A tryptophan in one loop of the target, a secreted protein, lay where the heavy and light chains of an antibody Fv met, and both chains pressed against it.

The target sequence was: MVRLRSALLALLTAAACVALPGSWASASPGDTATMCSSSLTPSGWVDVQWWNSWACGTTFNPNMKKIQQVSGMPIGSTVNACASTLPPAGWVQVNRFYSGACQYSAVPSHDPNTWTIKRVS

The starting Fv was: VH: EVQLVESGGGLVQPGGSLRLSCAASGFTFGNPGMHWVRQAPGKGLEWVAYISGDGSSTSYADSVKGRFTISADTSKNTAYLQMNSLRAEDTAVYYCARFSFEPVRIGGRFHTELKAYWGQGTLVTVSS VL: DIQMTQSPSSLSASVGDRVTITCRASQSIRNQLAWYQQKPGKAPKLLIYSASTLASGVPSRFSGSRSGTDFTLTISSLQPEDFATYYCQQGYGSVYTFGQGTKVEIK

Co-folded model of the target and the binder:
Amino acid sequence: MVRLRSALLALLTAAACVALPGSWASASPGDTATMCSSSLTPSGWVDVQWWNSWACGTTFNPNMKKIQQVSGMPIGSTVNACASTLPPAGWVQVNRFYSGACQYSAVPSHDPNTWTIKRVS
Amino acid sequence: EVQLVESGGGLVQPGGSLRLSCAASGFTFGNPGMHWVRQAPGKGLEWVAYISGDGSSTSYADSVKGRFTISADTSKNTAYLQMNSLRAEDTAVYYCARFSFEPVRIGGRFHTELKAYWGQGTLVTVSS
Amino acid sequence: DIQMTQSPSSLSASVGDRVTITCRASQSIRNQLAWYQQKPGKAPKLLIYSASTLASGVPSRFSGSRSGTDFTLTISSLQPEDFATYYCQQGYGSVYTFGQGTKVEIK
Repeated sequence: MVRLRSALLALLTAAACVALPGSWASASPGDTATMCSSSLTPSGWVDVQWWNSWACGTTFNPNMKKIQQVSGMPIGSTVNACASTLPPAGWVQVNRFYSGACQYSAVPSHDPNTWTIKRVS
Repeated sequence: EVQLVESGGGLVQPGGSLRLSCAASGFTFGNPGMHWVRQAPGKGLEWVAYISGDGSSTSYADSVKGRFTISADTSKNTAYLQMNSLRAEDTAVYYCARFSFEPVRIGGRFHTELKAYWGQGTLVTVSS
Repeated sequence: DIQMTQSPSSLSASVGDRVTITCRASQSIRNQLAWYQQKPGKAPKLLIYSASTLASGVPSRFSGSRSGTDFTLTISSLQPEDFATYYCQQGYGSVYTFGQGTKVEIK
């Protein structure tokens, strides 16, 4: 009785760590994900970092991006977003600067490539 | 379910041409791109070619440059390998492959992880 | 082109053994290296990417590491289903390159 209940509990805890299919719609505010730059950033997400990965092709150009879910963040929230995406409705650009995290262009530049965006509605 | 299916393999004479197809289902072809990888009988793996999902970027192994052309038809969700001026050393099983970052949930938390998809392979034999 | 030198070409091991396979790149490839498993008559299966990250569904007995241009695949406790050929692949620069493979045979 006790051994069987202990074994069953162990099986339940192991099952809780199993990876299950997800969807972009099930992400929570602030969640991050990785995708190849060839894919469009989903609605409600912004680009926050770029780099190069073999999984996205053989070019030396940045071809992978980190995206962040900003839909559903509280009013007043701020995020530093790469200029490769526009802020969603209800967000405004409040500061513009250069960041090495947002080097998504093939041509080297220190031009501003990052916005601080803020949710205002 | 994600599937890749190669077709178009067969016997061809040296100097001949053949077109391989890689039909994809369960995802849109444009994200991510597609690879061709071959394996000669009893030999190791050799990467052949890559095409980006939007078709804007291609790359080739030196052994096939100028003879092989990779292309894609996004409306048919299919990649192609046009093989011209075939040689005996091109004899191999040809695989198509795709690597995709896909959303998953682990312990109720959102994550992404890299998944790899391969076709079953199609045999190309270049012989008199 | 970047060459990948894989060693050993083959090895024999018993179930439960710790198995180590190495690849050396001819130049820096950062962490842009993957490990594959291939069984006879089957397509390759991705085990490790970015030098040390396990691919989806891969058992935790597989691990990858990097020291400069030297990369290692380790199987901590060999299982009967791990009898296969293993390949490394670099993806840095303009082309991909596979190592020549390591055949793992069960004693």

All the structures and binding effects described here came from computational prediction, not from experiments. Binder residues carry H: or L: for the heavy or light chain, target residues have no prefix, and numbering runs sequentially along each chain.

That tryptophan, Trp54, was surrounded by H:Phe99, L:Gln32, L:Ala34, L:Tyr49 and L:Tyr96. The long CDR-H3 loop reached further, pairing its backbone with Leu20 and Gly22 and setting H:Phe110 against Trp24 and Trp45. Each candidate was built from the best design so far, the incumbent, and compared with it.

## Candidate 1

H:P103I + L:Y92N left predicted binding about the same. Isoleucine kept the proline's backbone hydrogen bond to Gly22 and its packing from Gly22 to Trp24, while the small asparagine nearly lost touch with Phe60. New contacts elsewhere, including a backbone bond from L:Gly93 to Thr59, may have offset that loss. The starting design remained the incumbent.

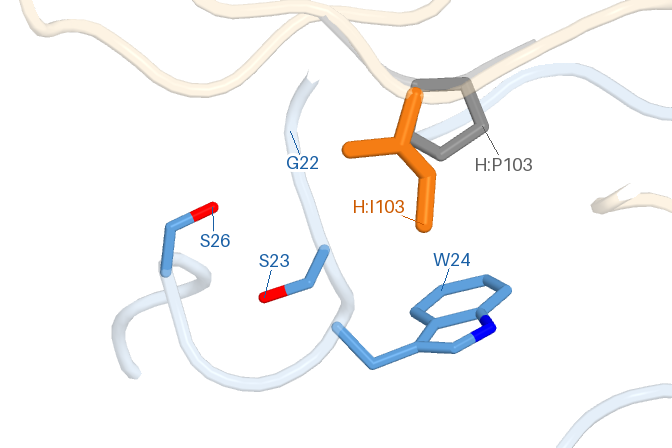
H:P103I is shown beside Gly22, Ser23, Trp24 and Ser26, with the old side chain gray, the new one orange and target residues blue. Each close-up shows one of several predicted models, with close polar atoms joined by dashes; the text goes by what most predictions agree on, which may be fewer bonds.

## Candidate 2

H:P103Q + L:Q32Y was strongly disfavored by the calculation. No reliable pose emerged, so there were no new contacts to interpret. L:Gln32 had hydrogen-bonded to the Trp54 backbone, and a bulky ring might not have fitted there, but either change could have been responsible.

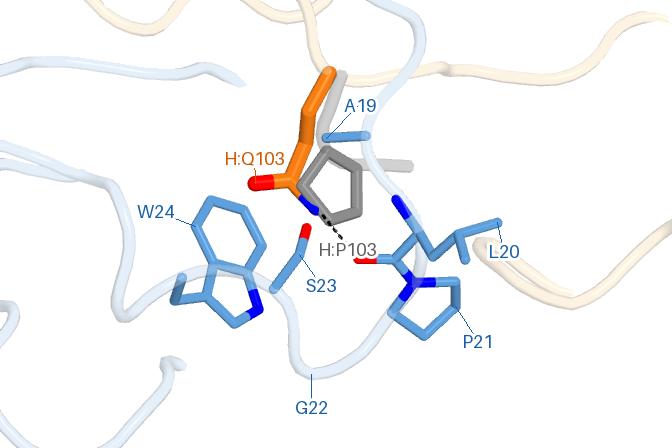
H:P103Q is shown with the target stretch from Ala19 to Trp24.

## Candidate 3

With H:F29Y + L:S94M + L:Y96W, computed binding went up. H:Tyr29 hydrogen-bonded to the Gly22 backbone, where phenylalanine, lacking a hydroxyl, had made no lasting contact. L:Met94 traded a backbone bond to Thr58 for packing against Phe60, a natural partner for a flexible, nonpolar side chain. L:Trp96 still lay against Trp54, though without the tyrosine's hydrogen bond or its contacts with Gly57 and Thr58.

Better nonpolar packing plausibly contributed, but no single change could take the credit. All three were carried forward.

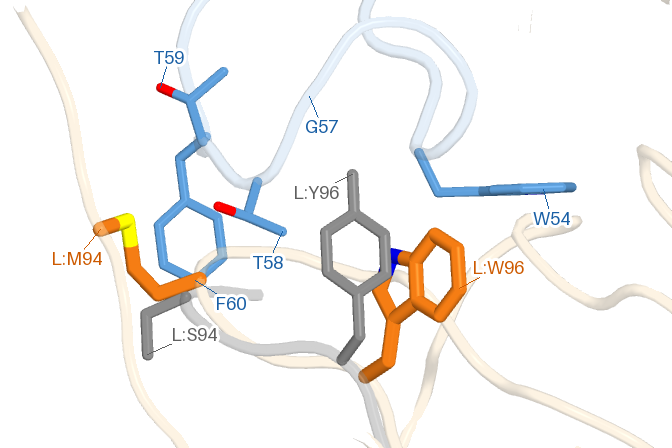
L:Y96W and L:S94M are shown with Trp54 and the stretch from Gly57 to Phe60.

## Candidate 4

The predicted effect of H:Y29K + L:G93A was strongly negative. Lysine lost the tyrosine's bond to Gly22, and alanine lost the glycine's backbone bond to Thr59. Next door, L:Tyr92 came away from Phe60. Glycine may have allowed a loop shape that even a methyl group disturbed, although the lysine could have shared the blame.

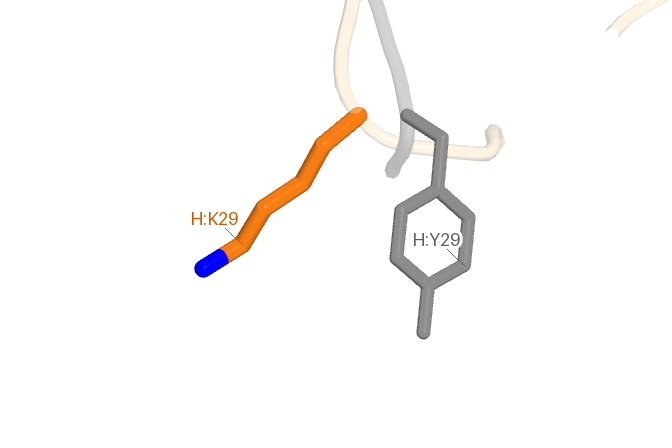
H:Y29K is shown with the old binder laid onto the new pose and no target residue near enough to draw.

## Candidate 5

Predicted binding was much weaker with H:I106V + H:F110W + H:L114I. Valine still reached Ala19, but H:Ile114 only grazed Ala55, where leucine had packed. H:Trp110 kept Ala27 and Asp31 and picked up Ser23, yet lost Trp24, Ala33 and Trp45. The larger ring perhaps could not settle into that hydrophobic patch. None of these changes was kept.

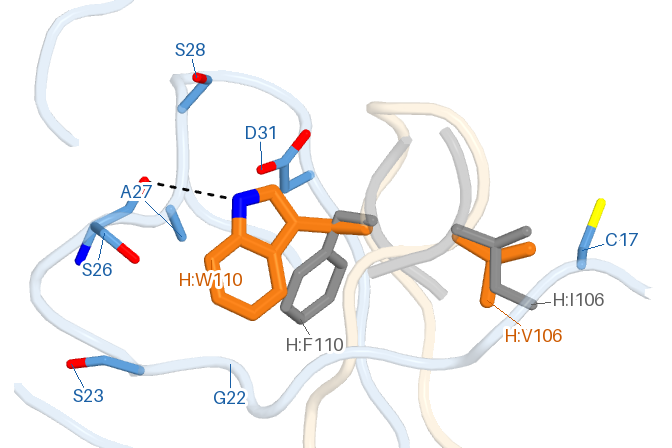
H:F110W and H:I106V are shown with target residues including Cys17, Ser23, Ala27 and Asp31.

## Candidate 6

The calculation favored H:P103I + L:R30S, and both changes joined the incumbent. Isoleucine preserved the Gly22 backbone bond and regained contact with Ser23, which the proline had lost in candidate 3. Nearby, H:Val104 met Ala19, H:Arg105 packed against Ser26, and H:Gly107 bonded to the Ala16 backbone, although H:Phe101 lost Ala55 and Cys56. Neither arginine nor serine at L:30 steadily touched the target.

CDR-H3 may have seated better. Still, the same isoleucine had brought no net gain in candidate 1, with a different partner and background, so its own share was uncertain.

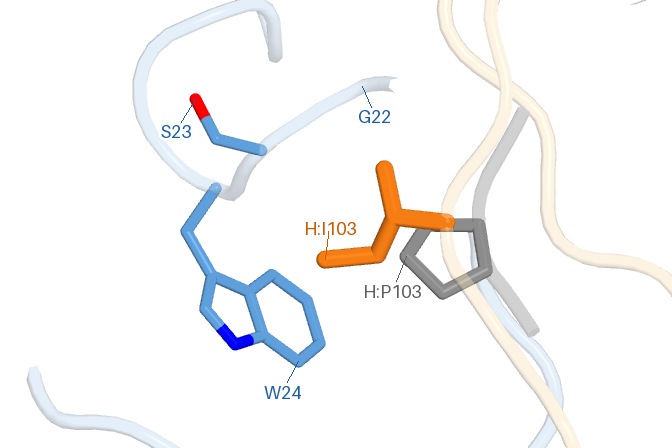
H:P103I is shown against Gly22, Ser23 and Trp24.

## Candidate 7

H:I103S + H:I106S + L:G93T sent computed binding sharply down, and the complex could not be placed with confidence. The serines removed nonpolar side chains that had covered Trp24, Cys17 and Ala19, while threonine put a branched side chain where glycine had bonded to Thr59. Any of these could have mattered.

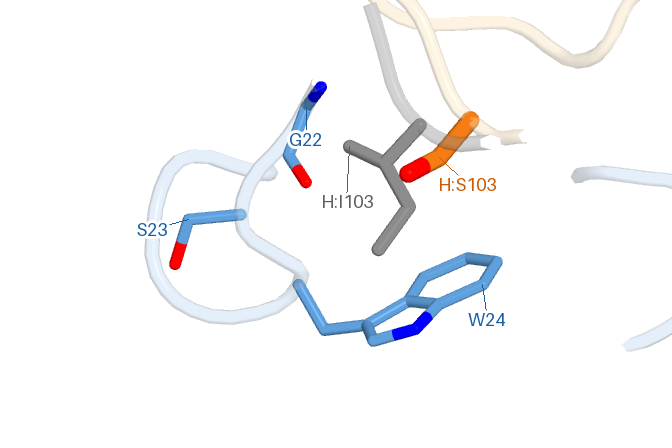
H:I103S is shown near Gly22, Ser23 and Trp24.

## Candidate 8

For L:N31D + L:Y49W, the predicted effect was positive. At framework position L:49, tryptophan kept the tyrosine's contact with Trp54 and extended to Met64, as suits a broader ring. L:Asp31, like the asparagine, made no persistent contact. Elsewhere, L:Gln32 gained packing against Trp54, and H:Tyr29 lost its bond to Gly22.

The added nonpolar contact offered the simplest explanation, though an indirect effect of the aspartate remained possible. This pair became part of the incumbent.

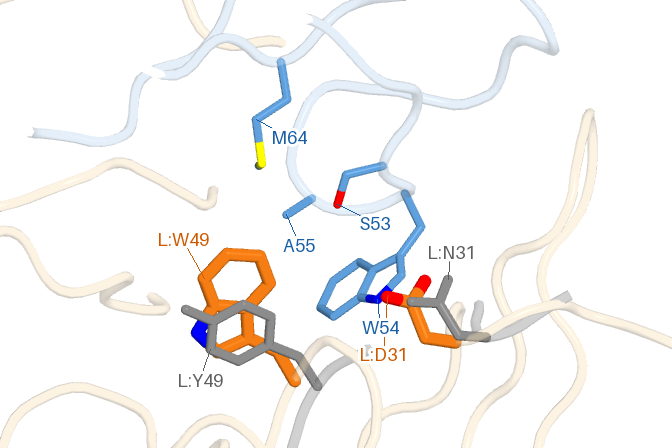
L:Y49W and L:N31D are shown with Ser53, Trp54, Ala55 and Met64.

## Candidate 9

H:E113F + L:Q89Y was expected to hurt badly. The original residues had only brushed the target, H:Glu113 at Ala19 and L:Gln89 at Trp54. Large rings might have crowded the binder's own loops, but without a trustworthy pose, contacts could not explain the result.

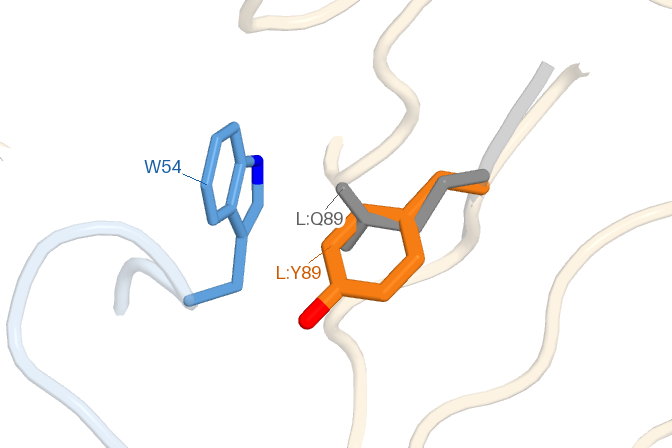
L:Q89Y is shown beside Trp54.

## Candidate 10

With H:I103L + L:Q32F, predicted binding was far weaker. Leucine reproduced the isoleucine's contacts. Phenylalanine, however, merely rested against Asn52, whereas glutamine had hydrogen-bonded to Asn52 and the Trp54 backbone and packed against Ser53 and Trp54. L:Trp49 also lost Met64. This pointed toward L:32, where a nonpolar ring could not replace an amide's hydrogen bonds.

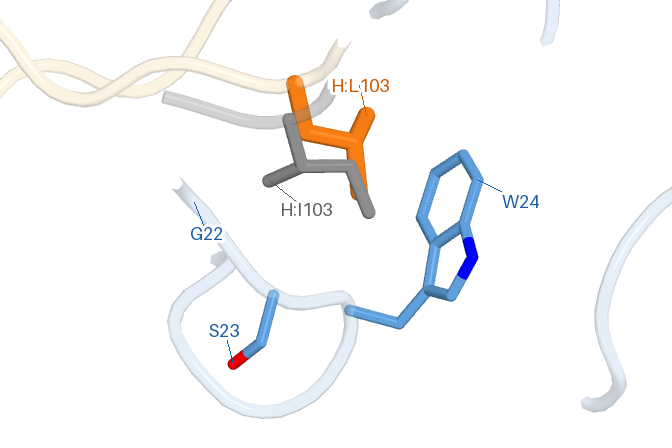
H:I103L is shown alongside Gly22, Ser23 and Trp24.

## Candidate 11

The calculation heavily disfavored H:F101K + L:G93S and gave no dependable pose. H:Phe101 had lain against Thr34, Met35, Cys36 and Met64, a largely nonpolar, sulfur-rich surface that would probably accommodate a charge poorly. The glycine at L:93 was also replaced again, so the cause stayed ambiguous.

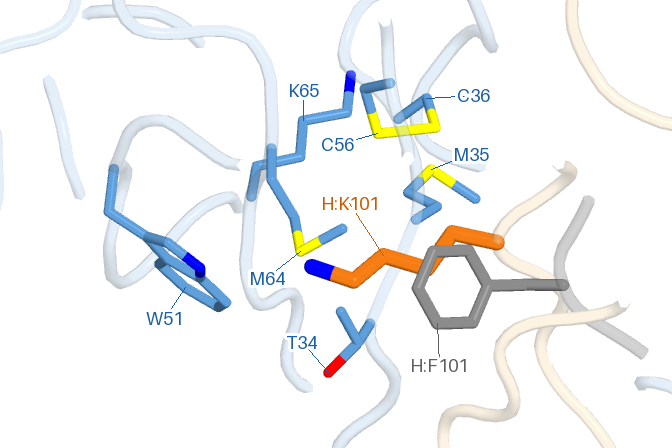
H:F101K, laid onto the earlier design's pose, is shown with target residues including Thr34, Met35, Cys36 and Met64.

## Candidate 12

Computed binding fell steeply with H:F110N + H:T112Y. Asparagine gave up the phenylalanine's whole patch apart from a glancing contact with Ala27. H:Tyr112 kept Ala33 and reached Trp24, but lost the threonine's bond to the Thr34 backbone. The backbone bonds to Leu20 and Gly22 also disappeared, suggesting that one or both original residues helped hold CDR-H3 in place.

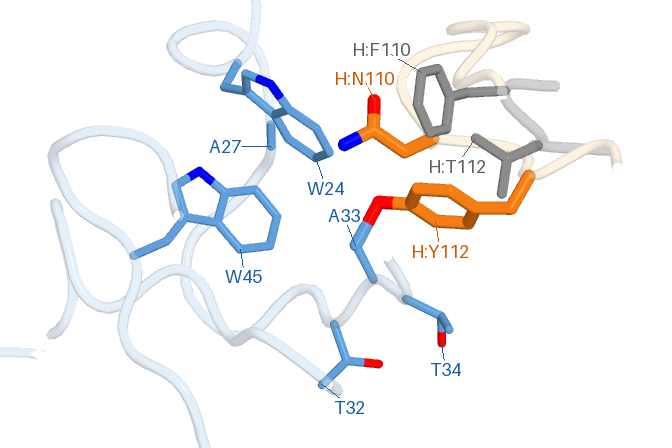
H:F110N and H:T112Y are shown near Trp24, Ala27, Ala33, Thr34 and Trp45, with the old binder laid onto the new pose.

## Candidate 13

L:Q32R + L:W49Y had a large negative predicted effect. Arginine still bonded to Asn52 and touched Trp54, but lost the Trp54 backbone bond and the Ser53 contact. Returning L:49 to tyrosine gave up Met64. Polarity alone may not have been enough at L:32, though the reversion could also have contributed.

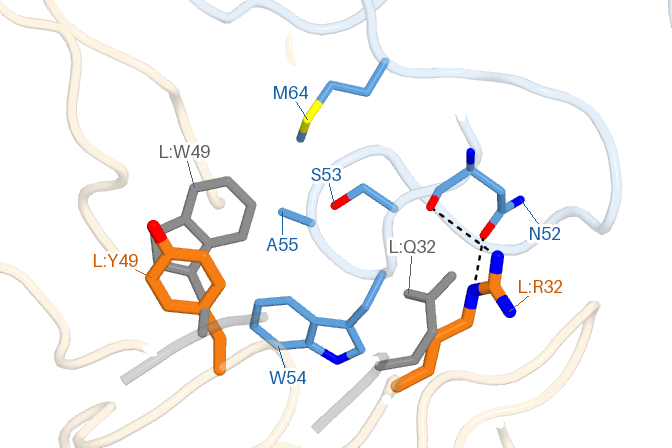
L:Q32R and L:W49Y are shown with Asn52 through Ala55 and Met64.

## Candidate 14

H:V104I + H:L114M + L:G93S was expected to hurt considerably, and the incumbent stood. Although the heavy-chain changes were conservative, H:Ile104 only skimmed Ala19 and H:Met114 only skimmed Ala55, where their predecessors had packed. L:Ser93 lost the Thr59 bond and L:Tyr92 left Phe60, as had happened with alanine, again suggesting little room for a side chain at L:93.

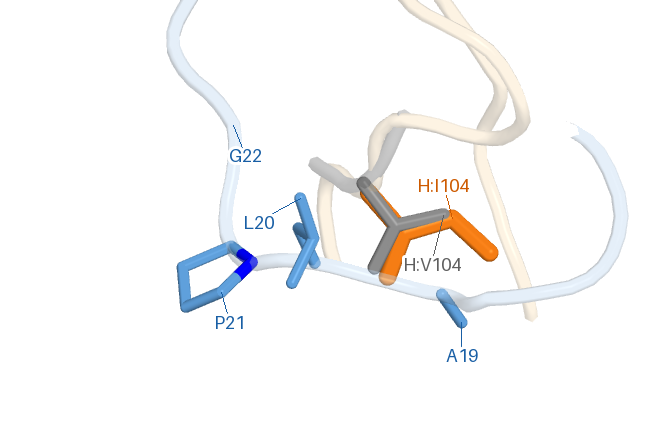
H:V104I is shown with Ala19, Leu20, Pro21 and Gly22.

## The resulting design

The best design was candidate 8: VH: EVQLVESGGGLVQPGGSLRLSCAASGFTYGNPGMHWVRQAPGKGLEWVAYISGDGSSTSYADSVKGRFTISADTSKNTAYLQMNSLRAEDTAVYYCARFSFEIVRIGGRFHTELKAYWGQGTLVTVSS VL: DIQMTQSPSSLSASVGDRVTITCRASQSISDQLAWYQQKPGKAPKLLIWSASTLASGVPSRFSGSRSGTDFTLTISSLQPEDFATYYCQQGYGMVWTFGQGTKVEIK

It carried H:F29Y + H:P103I + L:R30S + L:N31D + L:Y49W + L:S94M + L:Y96W. Its predicted binding was far stronger than the starting design's, and its interface was modelled with confidence.

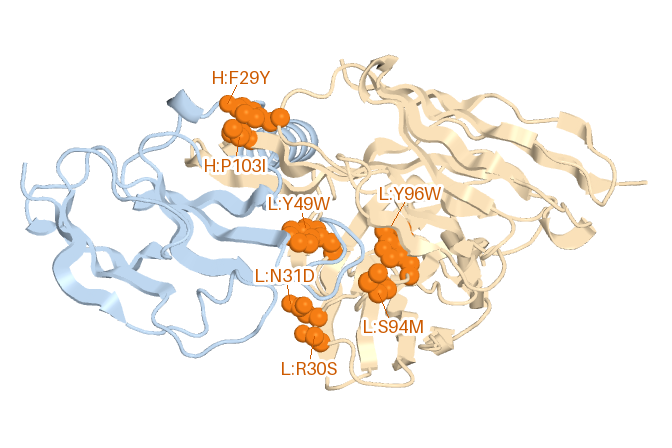
The final complex is shown with the target pale blue, the binder pale orange and the side chains that differ from the start as orange spheres.

## What the target wanted

The predictions favored an aromatic enclosure for Trp54, formed by H:Phe99, L:Trp96 and L:Trp49, with glutamine at L:32 supplying hydrogen bonds. Along Thr59 and Phe60, they favored glycine at L:93, flanked by tyrosine and methionine. In CDR-H3, they favored backbone pairing with Leu20 and Gly22, aliphatic side chains at H:103, H:104, H:106 and H:114, phenylalanines at H:101 and H:110, and a hydrogen-bonding threonine at H:112.

Because changes always came in groups, each preference remained an inference. On that evidence, the things to avoid were a side chain at L:93, a ring or arginine at L:32, a charge at H:101, a polar or larger residue at H:110, polar residues at H:103, and bulky rings added together at H:113 and L:89.